The target is a response regulatory domain-containing protein from Alphaproteobacteria.

Target sequence: MTERRRSRPPLILVVDDEAPLRMLAADIFEDAGYEVIAAASGPEALVLLNTRSDVRAVVTDVQMPGDPDGLGLARAFRERCPDCAIVVVSGRALPSAQELAADAAFMAKPYDTREIVATVDRLLAPTA

Starting nanobody, numbered sequentially along the chain: EVQLVESGGGLVQAGGSLRLSCVASGIISDDNLRAWYRQPPGNERDWVATIHGDYRVYADSVKGRFTVSRDNAKNTLYLQMNSLEPEDTATYYCWDYELDIWGQGTLVTVSS

All structures here are modelled, and each effect on binding is a computed judgment of the interface, not a measurement.

What does D31I/Y58Q, in the binder's CDR1 and CDR2, do to the starting design?

Prediction: Binding is greatly reduced. The binder's Asp31 lies near the like-charged target Asp112, and its Tyr58 only grazes target Met23. Removing a repulsion might seem helpful, but the variant has no reliable pose, and the old contacts do not explain the loss. The starting design remains the running best.

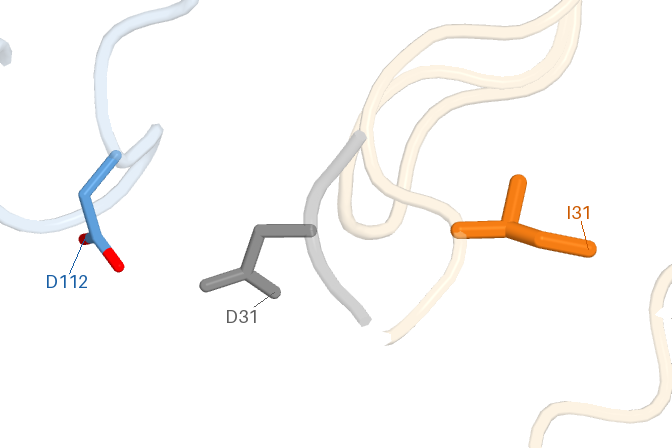
D31I near target Asp112, overlaid on the earlier pose, with the old side chain gray, the new one orange and the target blue. Only one of the repeated predictions is pictured each time, with dashes for its possible hydrogen bonds; the text follows the consensus of the predictions, so the two can differ.

How does Y55R, in CDR2, compare with the running best?

Prediction: Binding is essentially unchanged. The binder's Tyr55 packs against target Asp27, Ile28, Asp31 and Thr113 and hydrogen-bonds to that Asp31. Arginine forms salt bridges with both aspartates and lies along Leu24 and Ile28, but leaves Thr113. The binder's His52 also loses its hydrogen bond to the backbone of target Tyr111. Gains and losses may cancel, and the edit is not kept.

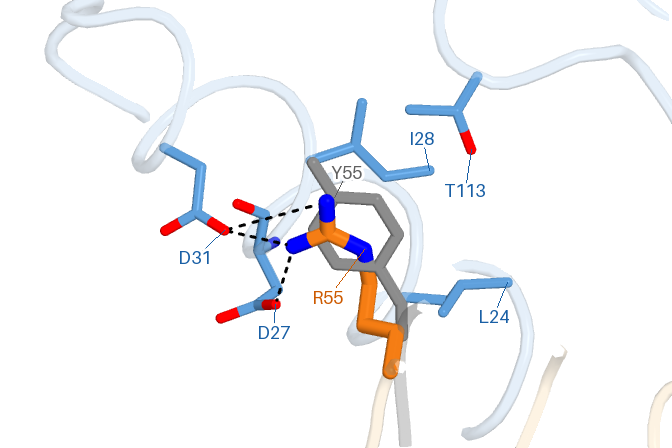
Y55R with target Leu24, Asp27, Ile28, Asp31 and Thr113.

What follows from Y55H/Y97E, in CDR2 and CDR3?

Prediction: Affinity decreases. His55 keeps the tyrosine's packing partners and hydrogen-bonds to target Asp27 and Asp31. The binder's Tyr97 rests on target Lys109 and Pro110, whereas Glu97 only brushes Pro110, and the His52 hydrogen bond is lost. The missing ring at 97 is a plausible cause, though the edits are not separated.

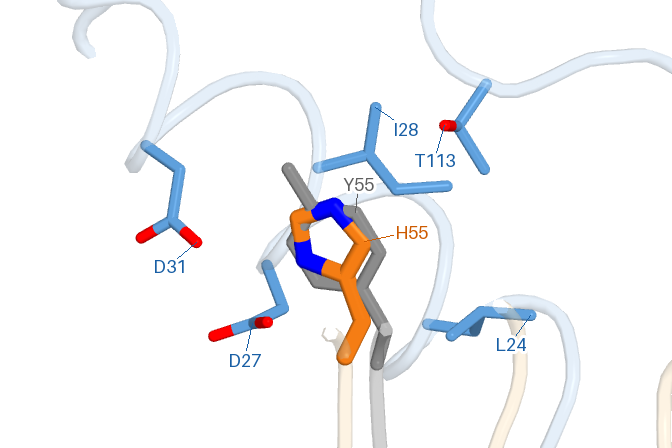
Y55H with target Leu24, Asp27, Ile28, Asp31 and Thr113.

How does the binder fare with N32H, in CDR1?

Prediction: The edit is computed to be strongly unfavorable. Asn32 has only a faint contact with target Pro110, and histidine makes no stable contact with the target. The His52 hydrogen bond disappears, but it also does so with Y55R at no net cost. The contacts leave so large a drop unexplained; perhaps Asn32 helps shape its loop.

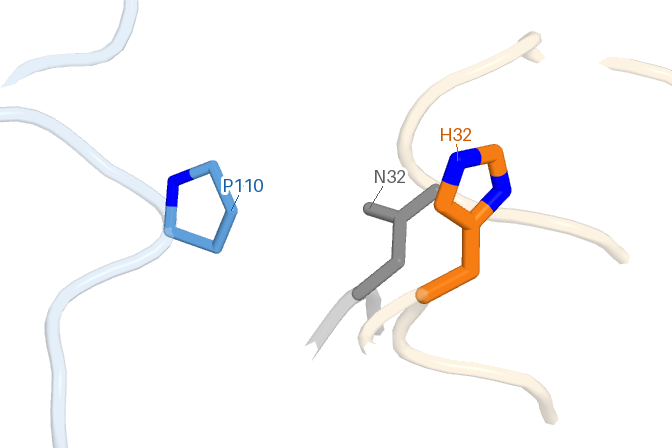
N32H beside target Pro110.

What is the effect of H52N/Y97D, in CDR2 and CDR3?

Prediction: Affinity decreases sharply. Asn52 still packs against target Leu24 but lacks the histidine's hydrogen bond to the Tyr111 backbone. Asp97 gives up the tyrosine's contacts with target Lys109 and Pro110 and sits against Leu21, a nonpolar partner ill suited to a charge. Either edit could be responsible.

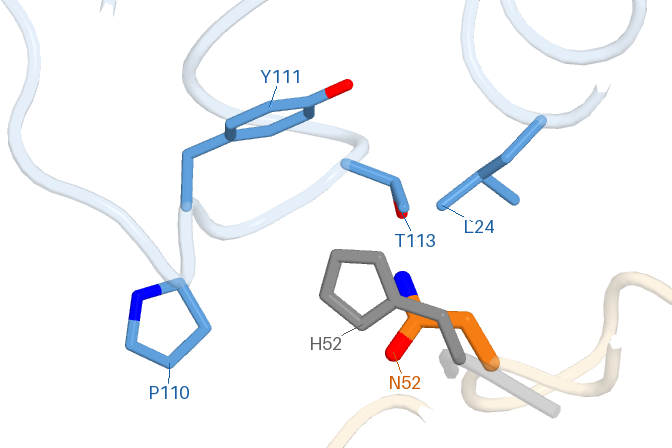
H52N with target Leu24, Pro110, Tyr111 and Thr113.

Where does L33W/Y55F, in CDR1 and CDR2, leave the design?

Prediction: Binding is reduced. The binder's Leu33 packs against target Leu21 and Leu24, and tryptophan extends that contact to Lys109, Pro110 and Tyr111. Phe55 retains the tyrosine's packing and adds Leu24 but, having no hydroxyl, cannot hydrogen-bond to target Asp31. Bulk at 33 or the missing bond could be the cost; touching more of the target does not ensure a better fit.

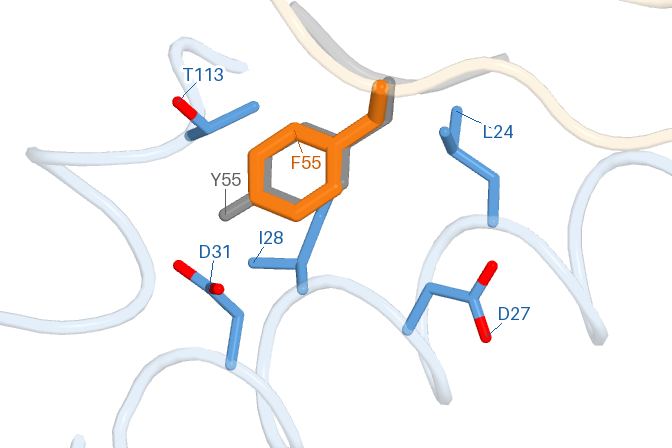
Y55F with target Leu24, Asp27, Ile28, Asp31 and Thr113.

What happens with L33F/T50N, in CDR1 and CDR2?

Prediction: The pair is computed to be highly unfavorable, and no dependable complex emerges. The binder's Leu33 and Thr50 both face a nonpolar stretch of target helix, with Thr50 just reaching Pro20 and Leu24. A rigid ring may crowd this patch, or a polar amide may suit it poorly.

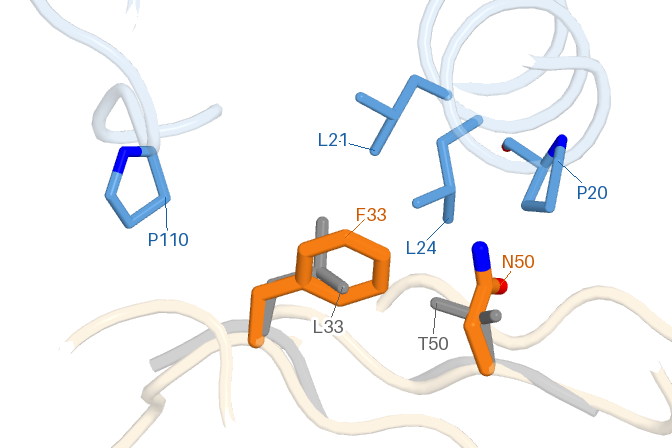
L33F/T50N overlaid on the earlier pose, with target Pro20, Leu21, Leu24 and Pro110.

What does L33K do on its own?

Prediction: Affinity decreases steeply, and the binder's placement becomes uncertain. Lysine replaces a side chain that nestles against target Leu21 and Leu24. Burying a charge among leucines is costly, which probably accounts for the result.

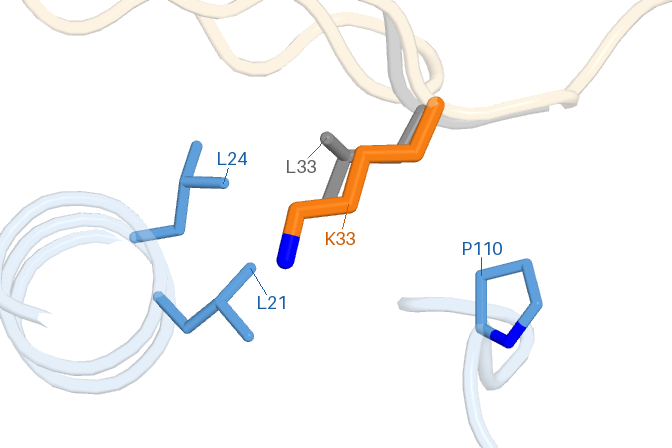
L33K overlaid on the earlier pose, with target Leu21, Leu24 and Pro110.

How does Y55I compare with the running best?

Prediction: Binding is much reduced, with no trustworthy pose. The binder's Tyr55 spans target Asp27, Ile28, Asp31 and Thr113. Isoleucine is short and branched, and may be unable to cover this partly acidic surface as a flat ring or a long arginine does.

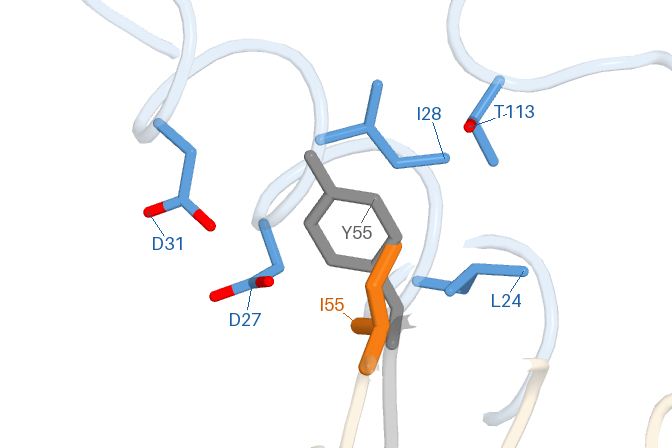
Y55I with target Leu24, Asp27, Ile28, Asp31 and Thr113.

What comes of Y97N, in CDR3?

Prediction: This edit is computed to be very unfavorable, and the binder finds no convincing position. A small amide offers little of the surface that the tyrosine ring lays against target Lys109 and Pro110. Because the edit stands alone, it suggests that losing Tyr97 also contributes to the outcomes of the earlier pairs containing Glu97 and Asp97.

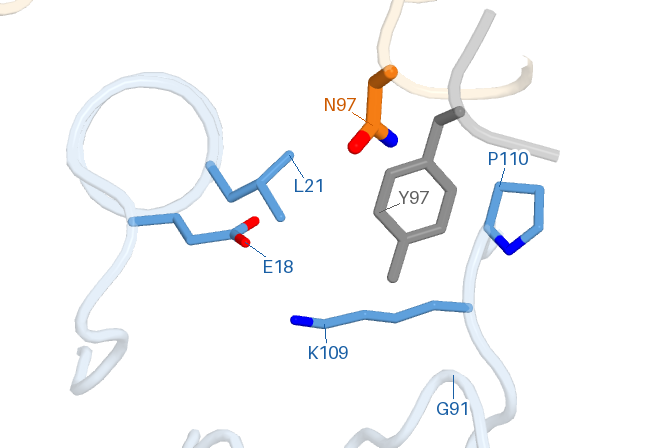
Y97N with target Glu18, Leu21, Gly91, Lys109 and Pro110.

How does the design respond to L33I?

Prediction: Affinity decreases. Isoleucine packs against the same target residues as leucine, Leu21 and Leu24. Around it, the binder's His52 loses its hydrogen bond, and Glu98 takes over from Tyr97 on target Pro110. The altered branching may nudge neighboring residues, so shape appears to matter even at equal size.

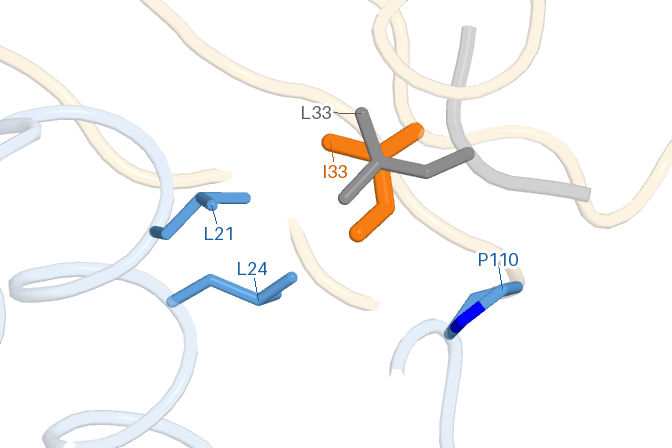
L33I with target Leu21, Leu24 and Pro110.

What is the outcome of R56K/Y97E, in CDR2 and CDR3?

Prediction: Binding is heavily reduced, and the complex cannot be placed reliably. The binder's Arg56 is only marginally in contact with target Asp27, and lysine preserves its charge. Glu97 removes the ring from target Lys109 and Pro110, making it the likelier cause given Y97N, though R56K may add to the loss.

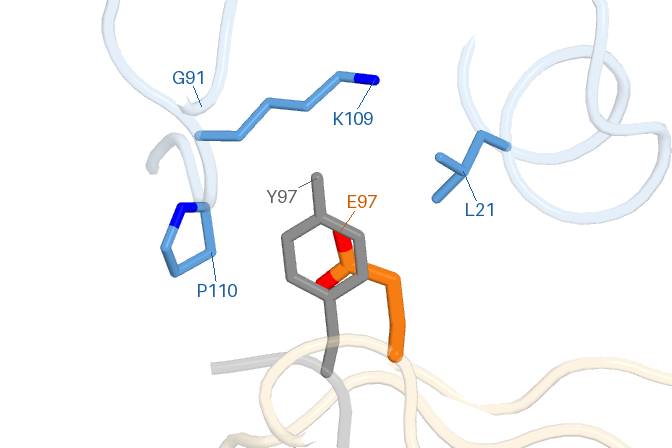
Y97E with target Leu21, Gly91, Lys109 and Pro110.

What does T50V/Y55F, both in CDR2, do?

Prediction: Binding is improved. Valine swaps threonine's hydroxyl for a methyl and turns a glancing contact into packing against target Pro20, which suits that nonpolar ring. Phe55 still covers target Asp27, Ile28, Asp31 and Thr113 without the hydrogen bond, and the binder's His52 gains contact with Thr113. Neither edit is tested alone, so the credit belongs to the pair. Both are carried forward in the new running best.

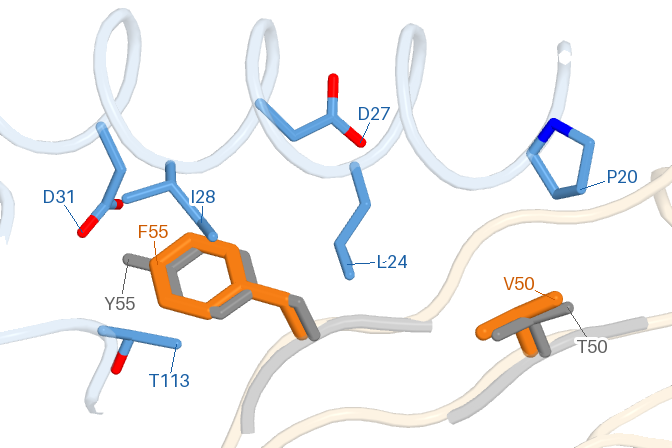
T50V/Y55F with target Pro20, Leu24, Asp27, Ile28, Asp31 and Thr113.

How does F55L fare on this background?

Prediction: Affinity decreases by a wide margin, and the pose is no longer credible. Leucine is hydrophobic like phenylalanine, but lacks the flat face that lies across target Asp27, Ile28, Asp31 and Thr113. Together with Y55I, this suggests that the position needs breadth or reach as well as nonpolar surface.

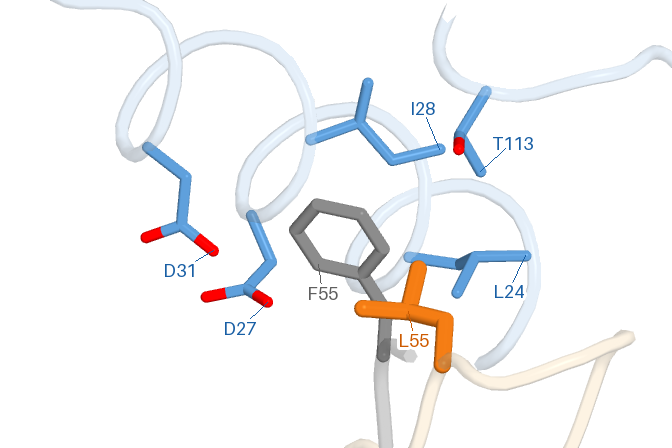
F55L with target Leu24, Asp27, Ile28, Asp31 and Thr113.

What is the effect of L33V on the running best?

Prediction: Affinity increases. In the running best, the binder's Leu33 packs against target Leu21, and valine keeps that contact. The binder's Asp31 now settles against target Pro110, Tyr111 and Asp112, while Tyr97 leaves Lys109 and Pro110 and lies against Leu21. The smaller side chain may let CDR1 approach more closely, something the larger isoleucine does not achieve on the starting background. L33V joins T50V/Y55F in the running best.

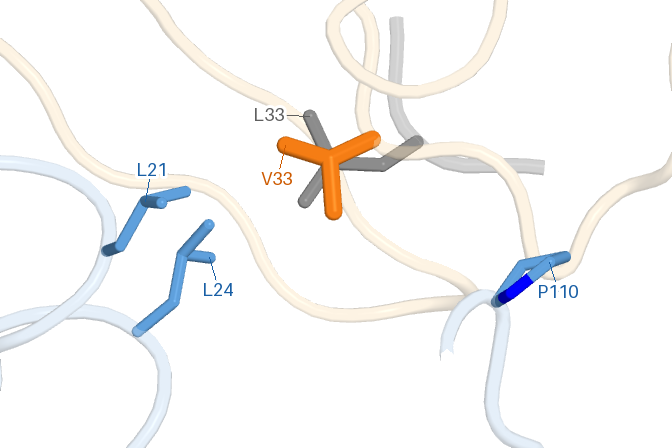
L33V with target Leu21, Leu24 and Pro110.

What happens with Y97W/E98R, both in CDR3?

Prediction: The pair is computed to be strongly unfavorable. Trp97 reaches beyond target Leu21 to Leu24, Pro110 and Tyr111, while Arg98 keeps only a trace of the glutamate's packing on Pro110. The binder shifts, and its Asp31 loses contact with target Pro110, Tyr111 and Asp112. The larger ring may displace CDR1, but the charge reversal could also be responsible.

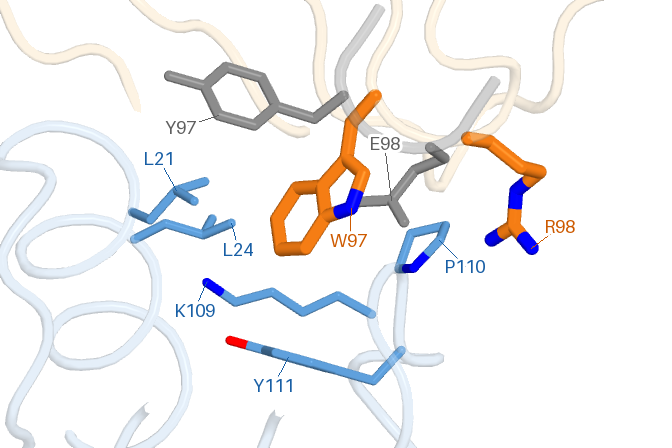
Y97W/E98R with target Leu21, Leu24, Lys109, Pro110 and Tyr111, the old binder overlaid on the new pose.

How does F55L/Y97R compare with the running best?

Prediction: Binding is greatly reduced, leaving no reliable pose. The binder loses both the ring that covers target Ile28 and its neighbors and the ring against target Leu21. F55L alone already produces a large predicted drop, so this design says little about Arg97.

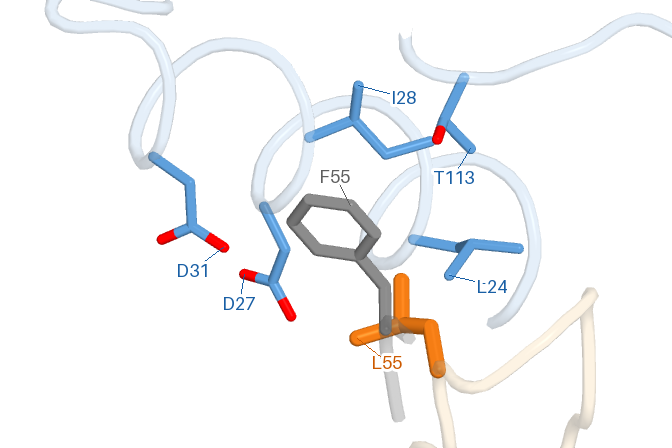
F55L with target Leu24, Asp27, Ile28, Asp31 and Thr113.

What follows from D31G/V50R, in CDR1 and CDR2?

Prediction: Affinity decreases markedly, and the binder's position is unresolved. Glycine removes the side chain that packs against target Pro110, Tyr111 and Asp112, and may loosen the loop. Arginine puts a long, charged group where Val50 meets target Pro20 and Leu24. Either change could disrupt the fit.

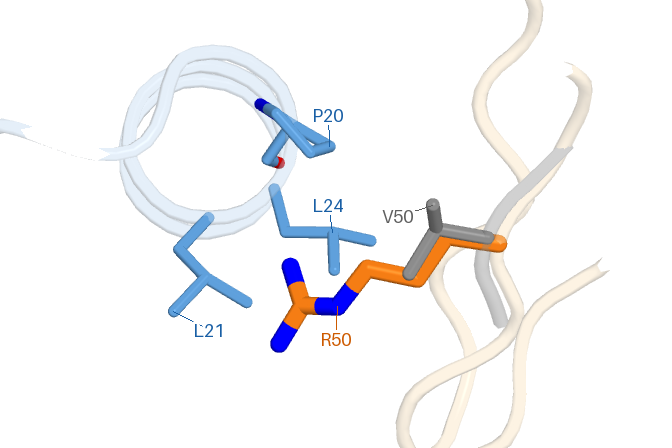
V50R overlaid on the earlier pose, with target Pro20, Leu21 and Leu24.

The best design overall carries L33V/T50V/Y55F. Its interface is modelled with confidence, and its predicted binding is greatly improved over the start.

Final sequence: EVQLVESGGGLVQAGGSLRLSCVASGIISDDNVRAWYRQPPGNERDWVAVIHGDFRVYADSVKGRFTVSRDNAKNTLYLQMNSLEPEDTATYYCWDYELDIWGQGTLVTVSS

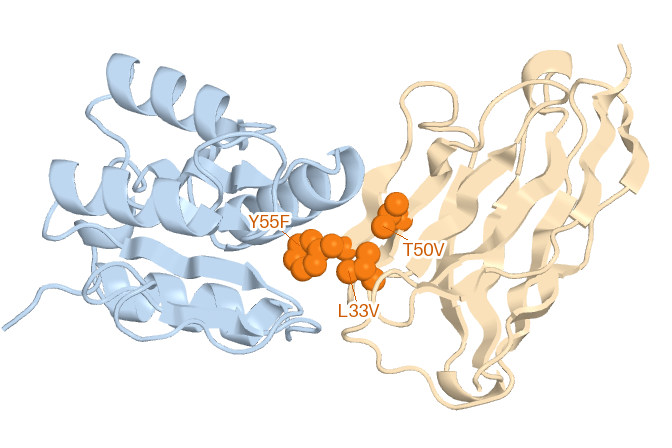
The final complex, with the target pale blue, the binder pale orange and the side chains that differ from the start as orange spheres.

The predictions favor a binder that covers the target's helical patch of Pro20, Leu21, Met23 and Leu24 with close-fitting nonpolar side chains. Binder Val33, Val50, Val57 and framework Trp47 do this, although the last two are never varied. Valine is the best residue tried at 33 and, alongside Phe55, at 50. Designs with a charge or an aromatic ring at 33, or with asparagine or arginine at 50, all fare worse.

At binder position 55, the predictions favor a flat ring across target Asp27, Ile28, Asp31 and Thr113, with no need for a hydroxyl. Arginine roughly matches tyrosine, while leucine and isoleucine are to be avoided. They also favor keeping Tyr97, which ends up against target Leu21. Every design replacing it loses predicted affinity, though only asparagine is tested alone.

Along the target's Pro110 to Thr113 stretch, the favored design keeps His52 with its hydrogen bond to the Tyr111 backbone, Glu98 on Pro110, and the binder's Asp31 despite the like charge nearby, although these are only ever changed in pairs. Asn32 is also best left in place. Throughout, the predictions favor a snug fit over added bulk.